# Minibinder design against a Streptomyces pyridoxamine 5'-phosphate oxidase family protein

The target was a pyridoxamine 5'-phosphate oxidase family protein from an unclassified Streptomyces.

Target sequence: MDQHAIDTELADAAELLDAASSGHLAYTAKDGTPRVVLVGIYWTGEQFVISTAASAPKVAALQAHPTVALAVDAGGTPDQARALSVRGRVDVRIVDGVVEEYLAAARKSMDAEAAAQFEQNCRDLYDRMARIAITPTWARYYDFGAGRVPKFLQDLAERGGQ

Starting minibinder: SFLDFLAEEIIKDLKSAIKKVKNGEFKRYKKKIYEILKNRDNLSEEVKYAFVREGQQMLEDFEDE

Predicted complex (target, then binder):
Amino acid sequence: MDQHAIDTELADAAELLDAASSGHLAYTAKDGTPRVVLVGIYWTGEQFVISTAASAPKVAALQAHPTVALAVDAGGTPDQARALSVRGRVDVRIVDGVVEEYLAAARKSMDAEAAAQFEQNCRDLYDRMARIAITPTWARYYDFGAGRVPKFLQDLAERGGQ
Amino acid sequence: SFLDFLAEEIIKDLKSAIKKVKNGEFKRYKKKIYEILKNRDNLSEEVKYAFVREGQQMLEDFEDE
Repeated sequence: MDQHAIDTELADAAELLDAASSGHLAYTAKDGTPRVVLVGIYWTGEQFVISTAASAPKVAALQAHPTVALAVDAGGTPDQARALSVRGRVDVRIVDGVVEEYLAAARKSMDAEAAAQFEQNCRDLYDRMARIAITPTWARYYDFGAGRVPKFLQDLAERGGQ
Repeated sequence: SFLDFLAEEIIKDLKSAIKKVKNGEFKRYKKKIYEILKNRDNLSEEVKYAFVREGQQMLEDFEDE
């Protein structure tokens, strides 16, 4: 999938990505078998960032098998359902303390007092974390709402396009 | 509450897992999550849920250790 097509899909997913604090990561374990895990995610505008304990087994697995898939979704009803499927490549960086994107993702679902409490507990918990950055190599955005079309098609139809 | 029920189940599993963990750093993280969940009454529901999720993930990672 070329970069322009990837960028278009991710731009269409902007509202989903602004709201989302978690997603499902599919990766290959060290034994060669698949795993899928629910993880906190943060979209930087260029990469999806996930974070875990630096010594977690998934870190070594991701370094050995750095190609992954990611699913993000929202909406409980068919009229409001949105989904994004991503395939990507992982870069792992070990950081001292807490990954800042981890805290940023959590703040999407927490008020200021709860977020401060979460942050303090995370900083007490983690001596170091793995920052796992996923660069998309393929993306597909889905809008399952009834009668809805991408904005550019709606704009064309409203102008009486042929 | 259902969240407190889940926290108690995770606490039981963490207690067992801590005895078996080989990696010292990973063991410390499990102990710290265990303590956070044991002392969860002072946490907001959102923070409590976040650390229930952390505990679940720590247990899943343990199965691959």

All structures and outcomes described here were predicted by a model, and none was measured.

## K32Y and D64W

Combining K32Y and D64W gave a large predicted loss. Binder K32 in helix 2 had formed a salt bridge with target D127, and binder D64 in helix 3 another with target R35. The aromatic replacements still touched the target but could supply neither charge, a plausible cause of the drop.

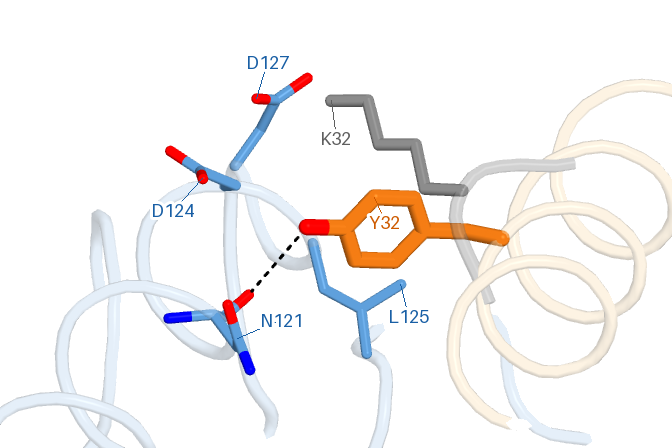
K32Y beside target N121, D124, L125 and D127, with the old side chain gray, the new one orange and target residues blue. Here and below, any dashes link polar atoms that lie close in one sampled model; the text goes by what most predictions agree on, which may be fewer bonds.

## Y29R and V47T

With Y29R and V47T, predicted affinity was far lower. The model could not place this candidate reliably, so its contacts were unknown. Binder Y29 in helix 2 had rested against target A53, L125 and Y126, and binder V47 in helix 3 against target M110, A114, Q117 and F118. Both largely nonpolar patches probably disfavored polar replacements.

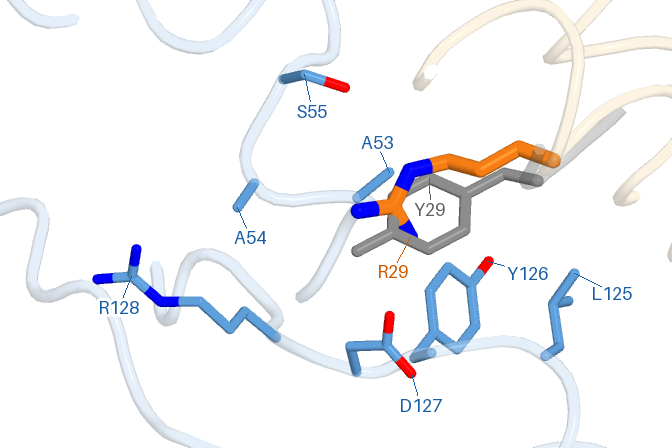
Y29R with target A53, S55, L125, Y126, D127 and R128.

## A50L and E54R

The A50L and E54R candidate was far inferior by the score. It too lacked a dependable binding mode. In the parent's helix 3, A50 had touched target F118 and E54 had hydrogen-bonded to target Y102 and Y126. Arginine cannot accept such bonds, although the bulkier leucine could also have contributed.

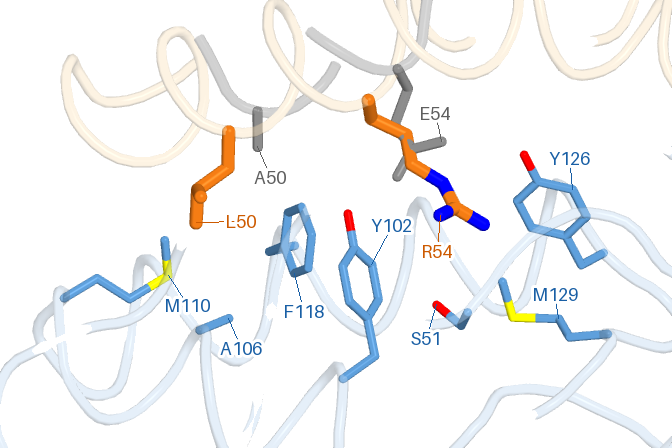
E54R and A50L near target Y102, M110, F118 and Y126.

## S44N and F62A

S44N with F62A produced a predicted gain, and this candidate became the parent. In the loop before helix 3, binder N44 kept serine's backbone hydrogen bond to target Q117 and added contact with target A114. Binder F62 had made no lasting contact, and alanine only grazed target P57. Binder I36 and F51 also reached target L125, and E46 reached target M110. The extra packing may have helped, but neither replacement was tested alone.

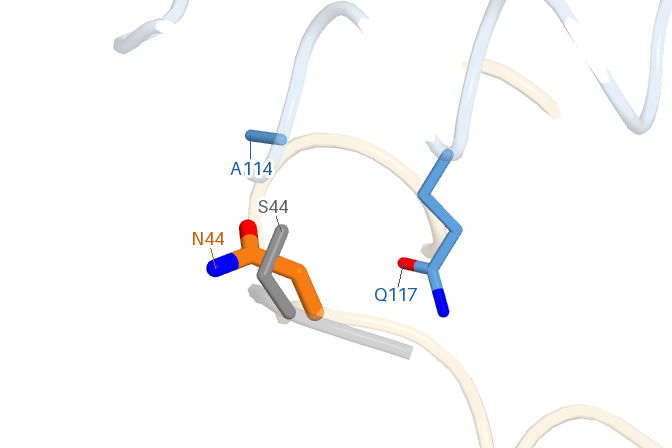
S44N next to target A114 and Q117.

## F26K and R53V

A large predicted loss followed F26K and R53V. No trustworthy complex emerged. Binder F26 in helix 2 had lain across the target's S55, A56 and P57, while binder R53 in helix 3 had leaned on target L38. Lysine offers no flat ring and valine has little reach, so either contact could have suffered.

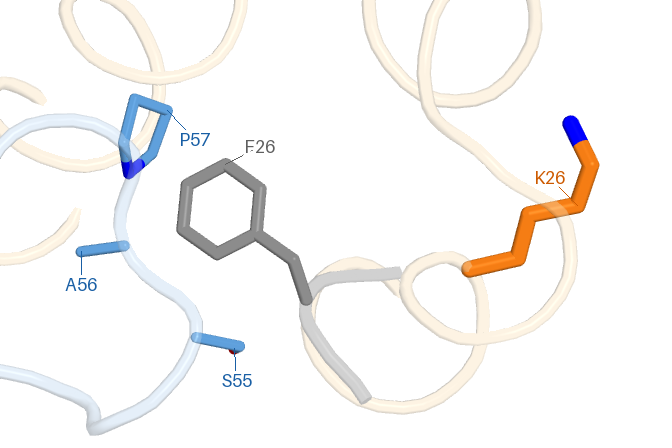
F26K, with the candidate laid onto the parent's pose, beside target S55, A56 and P57.

## F2L and N23D

The F2L and N23D candidate was expected to be a stronger binder and took over as parent, retaining S44N and F62A. Neither position, in helix 1 and the following loop, held a stable target contact before or after, so any effect was presumably indirect. Binder F26 gained contact with target A53, binder Y29 hydrogen-bonded to the backbone of target D127 and R128, and binder E25 no longer sat close to the like-charged target D127.

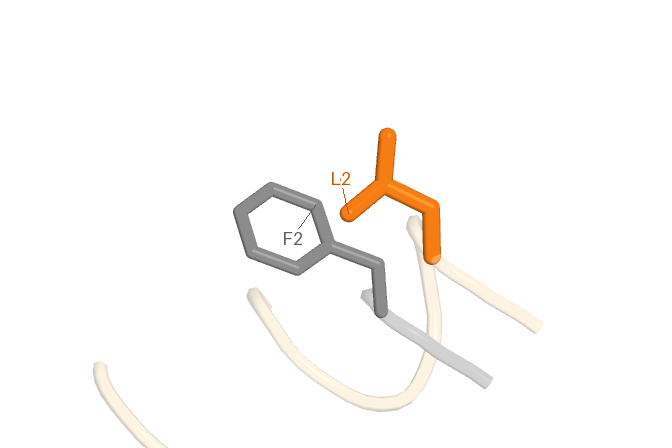
F2L, with no target residue near enough to be drawn.

## L43I and E60L

Predicted affinity was lower with L43I and E60L. Binder loop residue L43 had packed against target Q117, which isoleucine only brushed, and binder V47 lost its contact with that glutamine too. Binder position 60 in helix 3 remained marginal to target V37. Looser packing around target Q117 was the likeliest explanation.

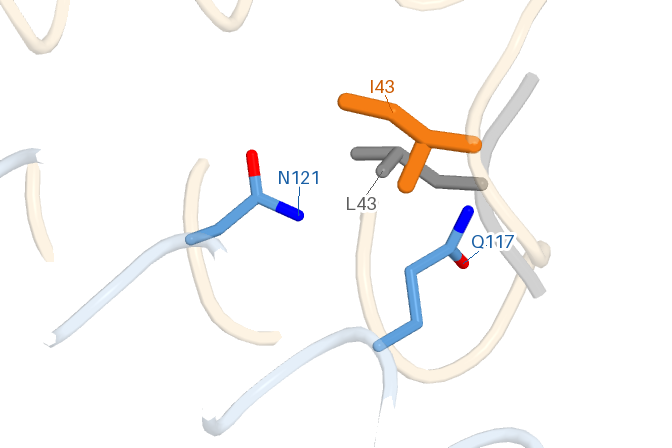
L43I beside target Q117 and N121.

## V21A and E46Q

V21A and E46Q left predicted affinity about unchanged, and the parent stayed. Binder loop position 21 lay outside the interface. In helix 3, Q46 kept glutamate's contact with target M110, reached target A114, and used its amide to bond to the backbone of target S109 and D111. Binder V47 slipped off target M110, however, perhaps offsetting these additions.

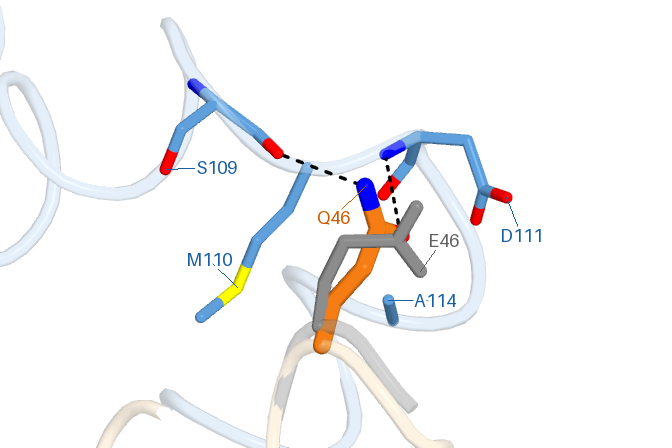
E46Q with target S109, M110, D111 and A114.

## R28N and E46Q

Pairing R28N with E46Q also made no appreciable difference to the score. Binder Q46 repeated its new contacts, while N28 in helix 2 gave up arginine's salt bridge to target D127. As E46Q had brought no net gain in the previous candidate either, that bridge appeared dispensable. Neither replacement was kept.

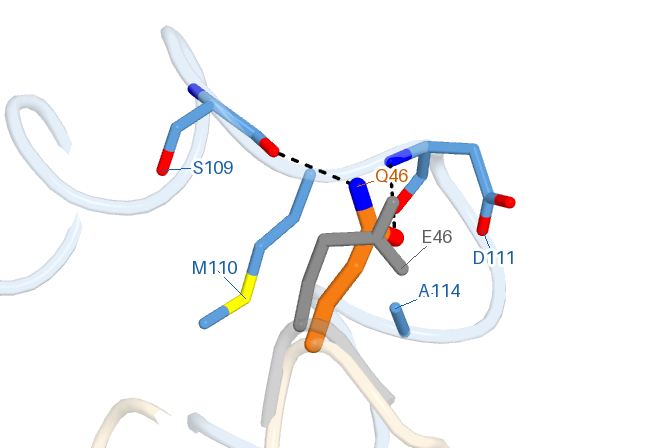
E46Q near target S109, M110, D111 and A114.

## E54L and D64A

E54L with D64A was expected to be a much weaker binder. Leucine could not reproduce binder E54's hydrogen bonds to target Y102 and Y126, and alanine removed the salt bridge to target R35. Both made only glancing contacts in return. Binder Y29 also lost its bonds to the target backbone, so the disruption extended to helix 2.

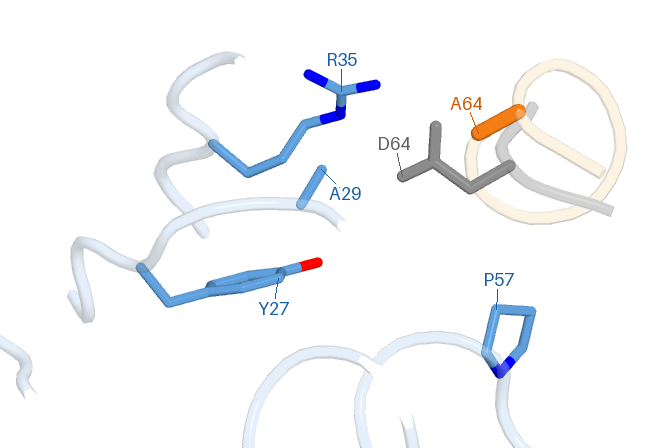
D64A near target Y27, A29, R35 and P57.

## F26K and F51M

The score judged F26K with F51M far inferior. Binder F51 in helix 3 had packed against target F118, N121 and C122, while F26 had covered the target's A53 to P57 segment. Neither flexible replacement maintained a contact, and the binder shifted on the target. One or both rings probably helped fix its orientation.

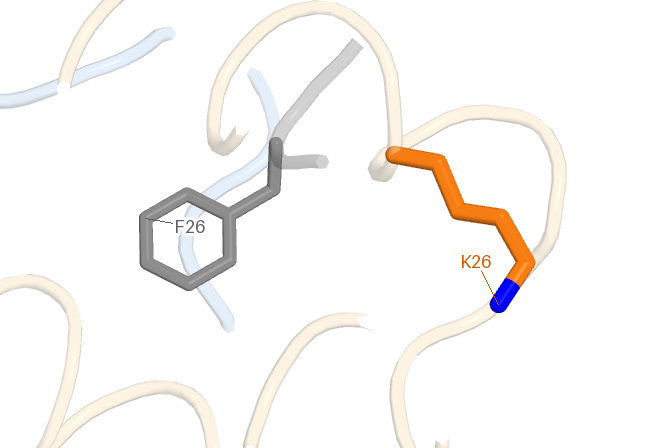
F26K, with the parent laid onto the new pose and no target residue close enough to show.

## E25H and Y29F

E25H and Y29F brought a predicted loss. Binder H25 in helix 2 lost glutamate's salt bridge to target R128 and scarcely met target S55. Binder F29 still packed against target A53, L125 and Y126 but made no hydrogen bonds to the backbone of target D127 and R128, consistent with its missing hydroxyl. Ring packing alone seemed insufficient here.

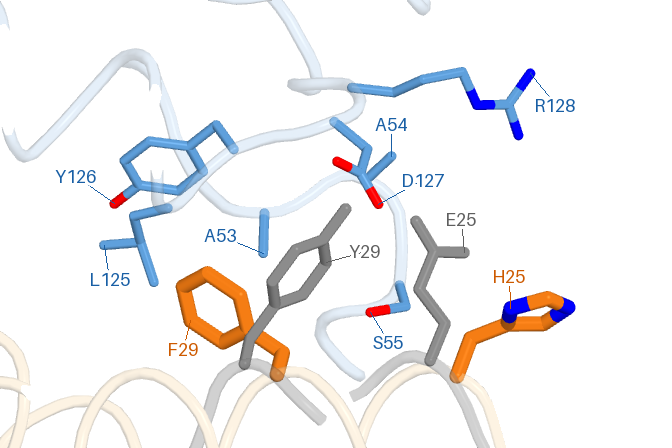
Y29F and E25H with target A53, S55, L125, Y126, D127 and R128.

## L43M and Q57W

The candidate carrying L43M and Q57W had lower predicted affinity. In helix 3, binder W57 preserved glutamine's hydrogen bond to the backbone of target L38 and its contact with target V39, without finding new partners. Binder M43 only skimmed target Q117, and neighboring N42 lost its backbone bond to that residue, again suggesting that leucine seated this loop better.

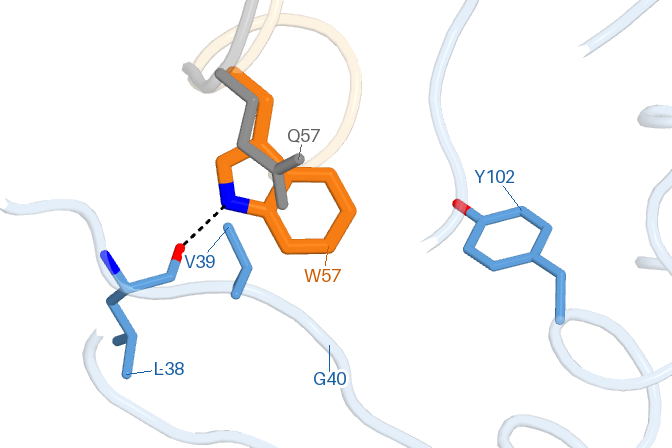
Q57W beside target L38, V39, G40 and Y102.

## E25Q and V47I

Predicted affinity fell sharply with E25Q and V47I. Neutral binder Q25 lost the salt bridge to target R128, and binder Y29 and K32 lost hydrogen bonds to the nearby target backbone. Binder I47 touched the same residues as valine. The visible damage thus lay along helix 2, though crowding by the larger isoleucine could not be excluded.

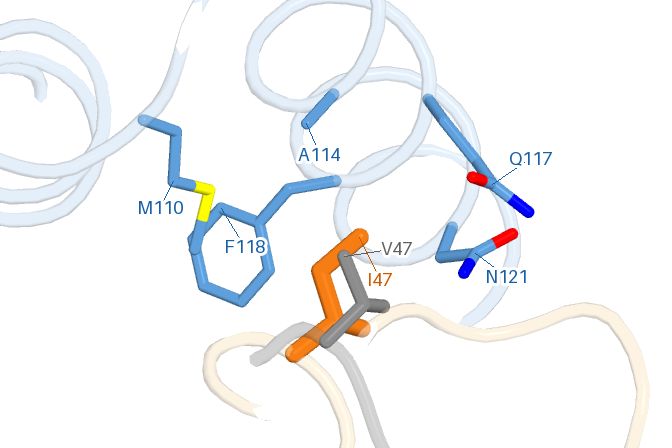
V47I among target M110, A114, Q117, F118 and N121.

## F26I and L43I

F26I and L43I together made a far inferior candidate by the score. Binder I26 retained only packing against target S55, losing A53, A56 and P57, whereas binder I43 this time held on to target Q117. L43I had appeared earlier in a milder loss, which cast suspicion on position 26. Hydrophobicity without a broad ring was apparently not enough.

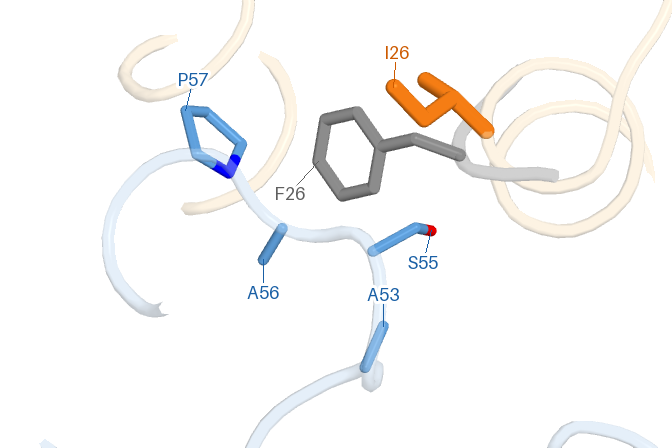
F26I near target A53, S55, A56 and P57.

## E46R and F51Y

With E46R and F51Y, the design was expected to be a weaker binder. Binder R46 traded packing on target M110 for hydrogen bonds to target S109. Binder Y51 stayed against target F118 and N121 and bonded to the backbone of target F118 and C122. Meanwhile, binder Y29 lost its backbone partners on the target. Accommodating the new polar groups may have cost more than they returned.

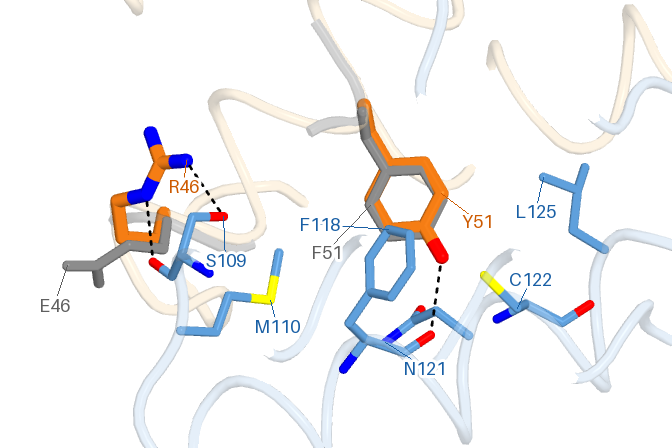
F51Y and E46R with target S109, M110, F118, N121, C122 and L125.

## N42K and V47T

A predicted loss came with N42K and V47T. At the end of helix 2, binder K42 kept the main-chain hydrogen bond to target Q117. Binder T47 formed hydrogen bonds with target A114 and Q117 but no longer packed on target M110 or A114, suggesting that this site preferred a nonpolar group. Binder E46 also approached the like-charged target D111.

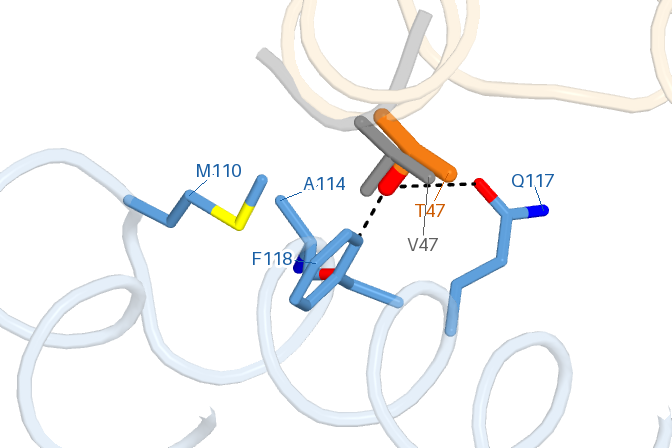
V47T among target M110, A114, Q117 and F118.

## E54F and D64S

E54F with D64S was predicted to have much lower affinity. Binder F54 packed against target Y102, F118 and L125 but could not hydrogen-bond to the tyrosines, and binder S64 touched target R35 without a salt bridge. As with E54L and D64A, nonpolar contact seemed a poor substitute for the carboxylates, whose separate contributions remained unresolved.

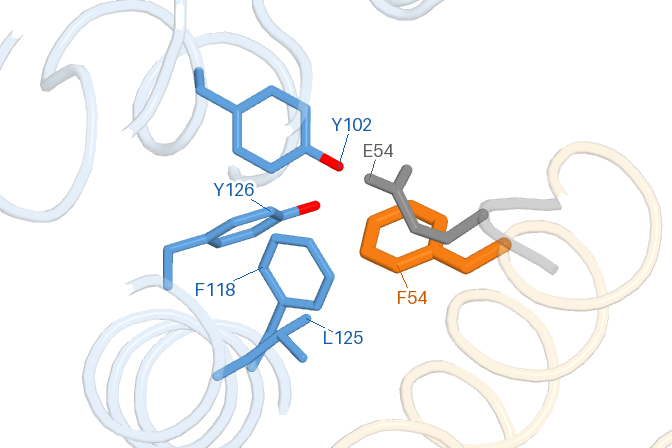
E54F beside target Y102, F118, L125 and Y126.

## A50F and R53M

By the score, A50F with R53M was about level with the parent and was not adopted. Binder F50 extended from target F118 to A106 and M110, and binder M53 kept target L38 while adding V39. Binder Q57, however, lost its contacts with target L38 and V39, possibly cancelling the benefit. Position 50 evidently had room for bulk, making E54R the likelier problem in the earlier pairing with A50L.

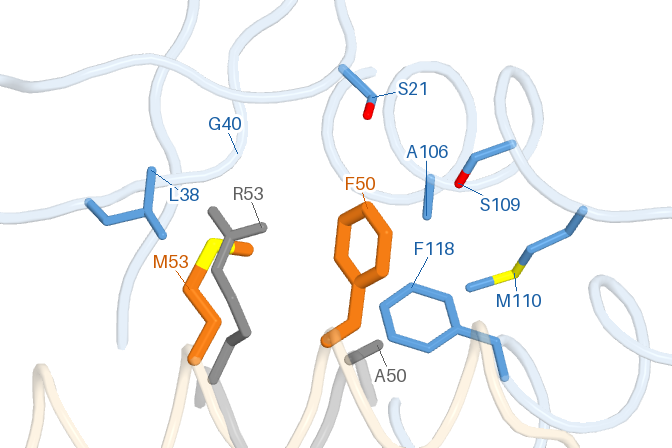
A50F and R53M near target L38, G40, A106, M110 and F118.

## The final design and the target's preferences

The best design carried F2L, N23D, S44N and F62A. It was far superior to the start by the score, with a confidently modelled interface.

Final sequence: SLLDFLAEEIIKDLKSAIKKVKDGEFKRYKKKIYEILKNRDNLNEEVKYAFVREGQQMLEDAEDE

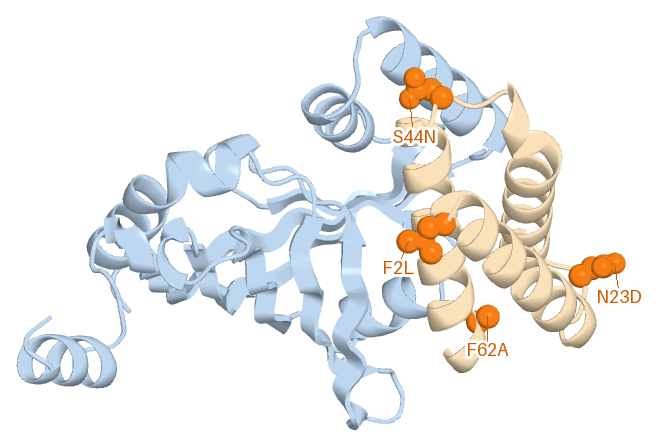
The final complex, with the target pale blue, the binder pale orange and the side chains changed from the start as orange spheres.

Because replacements came in pairs, the preferences at single positions remained inferences. On binder helix 2, the predictions favored phenylalanine at 26 against the target's A53 to P57 segment, tyrosine at 29 for both packing and hydrogen bonding around target L125 to R128, and glutamate at 25 opposite target R128. In the following loop, they favored L43 and N44 beside target Q117.

On binder helix 3, they favored a compact nonpolar valine at 47 and phenylalanine at 51 around target F118, glutamate at 54 for target Y102 and Y126, and aspartate at 64 opposite target R35. Binder positions 21, 28, 46, 50 and 53 tolerated certain changes without a net gain, while replacements away from the interface were worth exploring.

The predictions argued against removing the rings at binder 26, 29 and 51, giving up the acids at 25, 54 and 64, or making 47 polar. New hydrogen bonds or extra bulk did not appear to repay the loss of those existing interactions.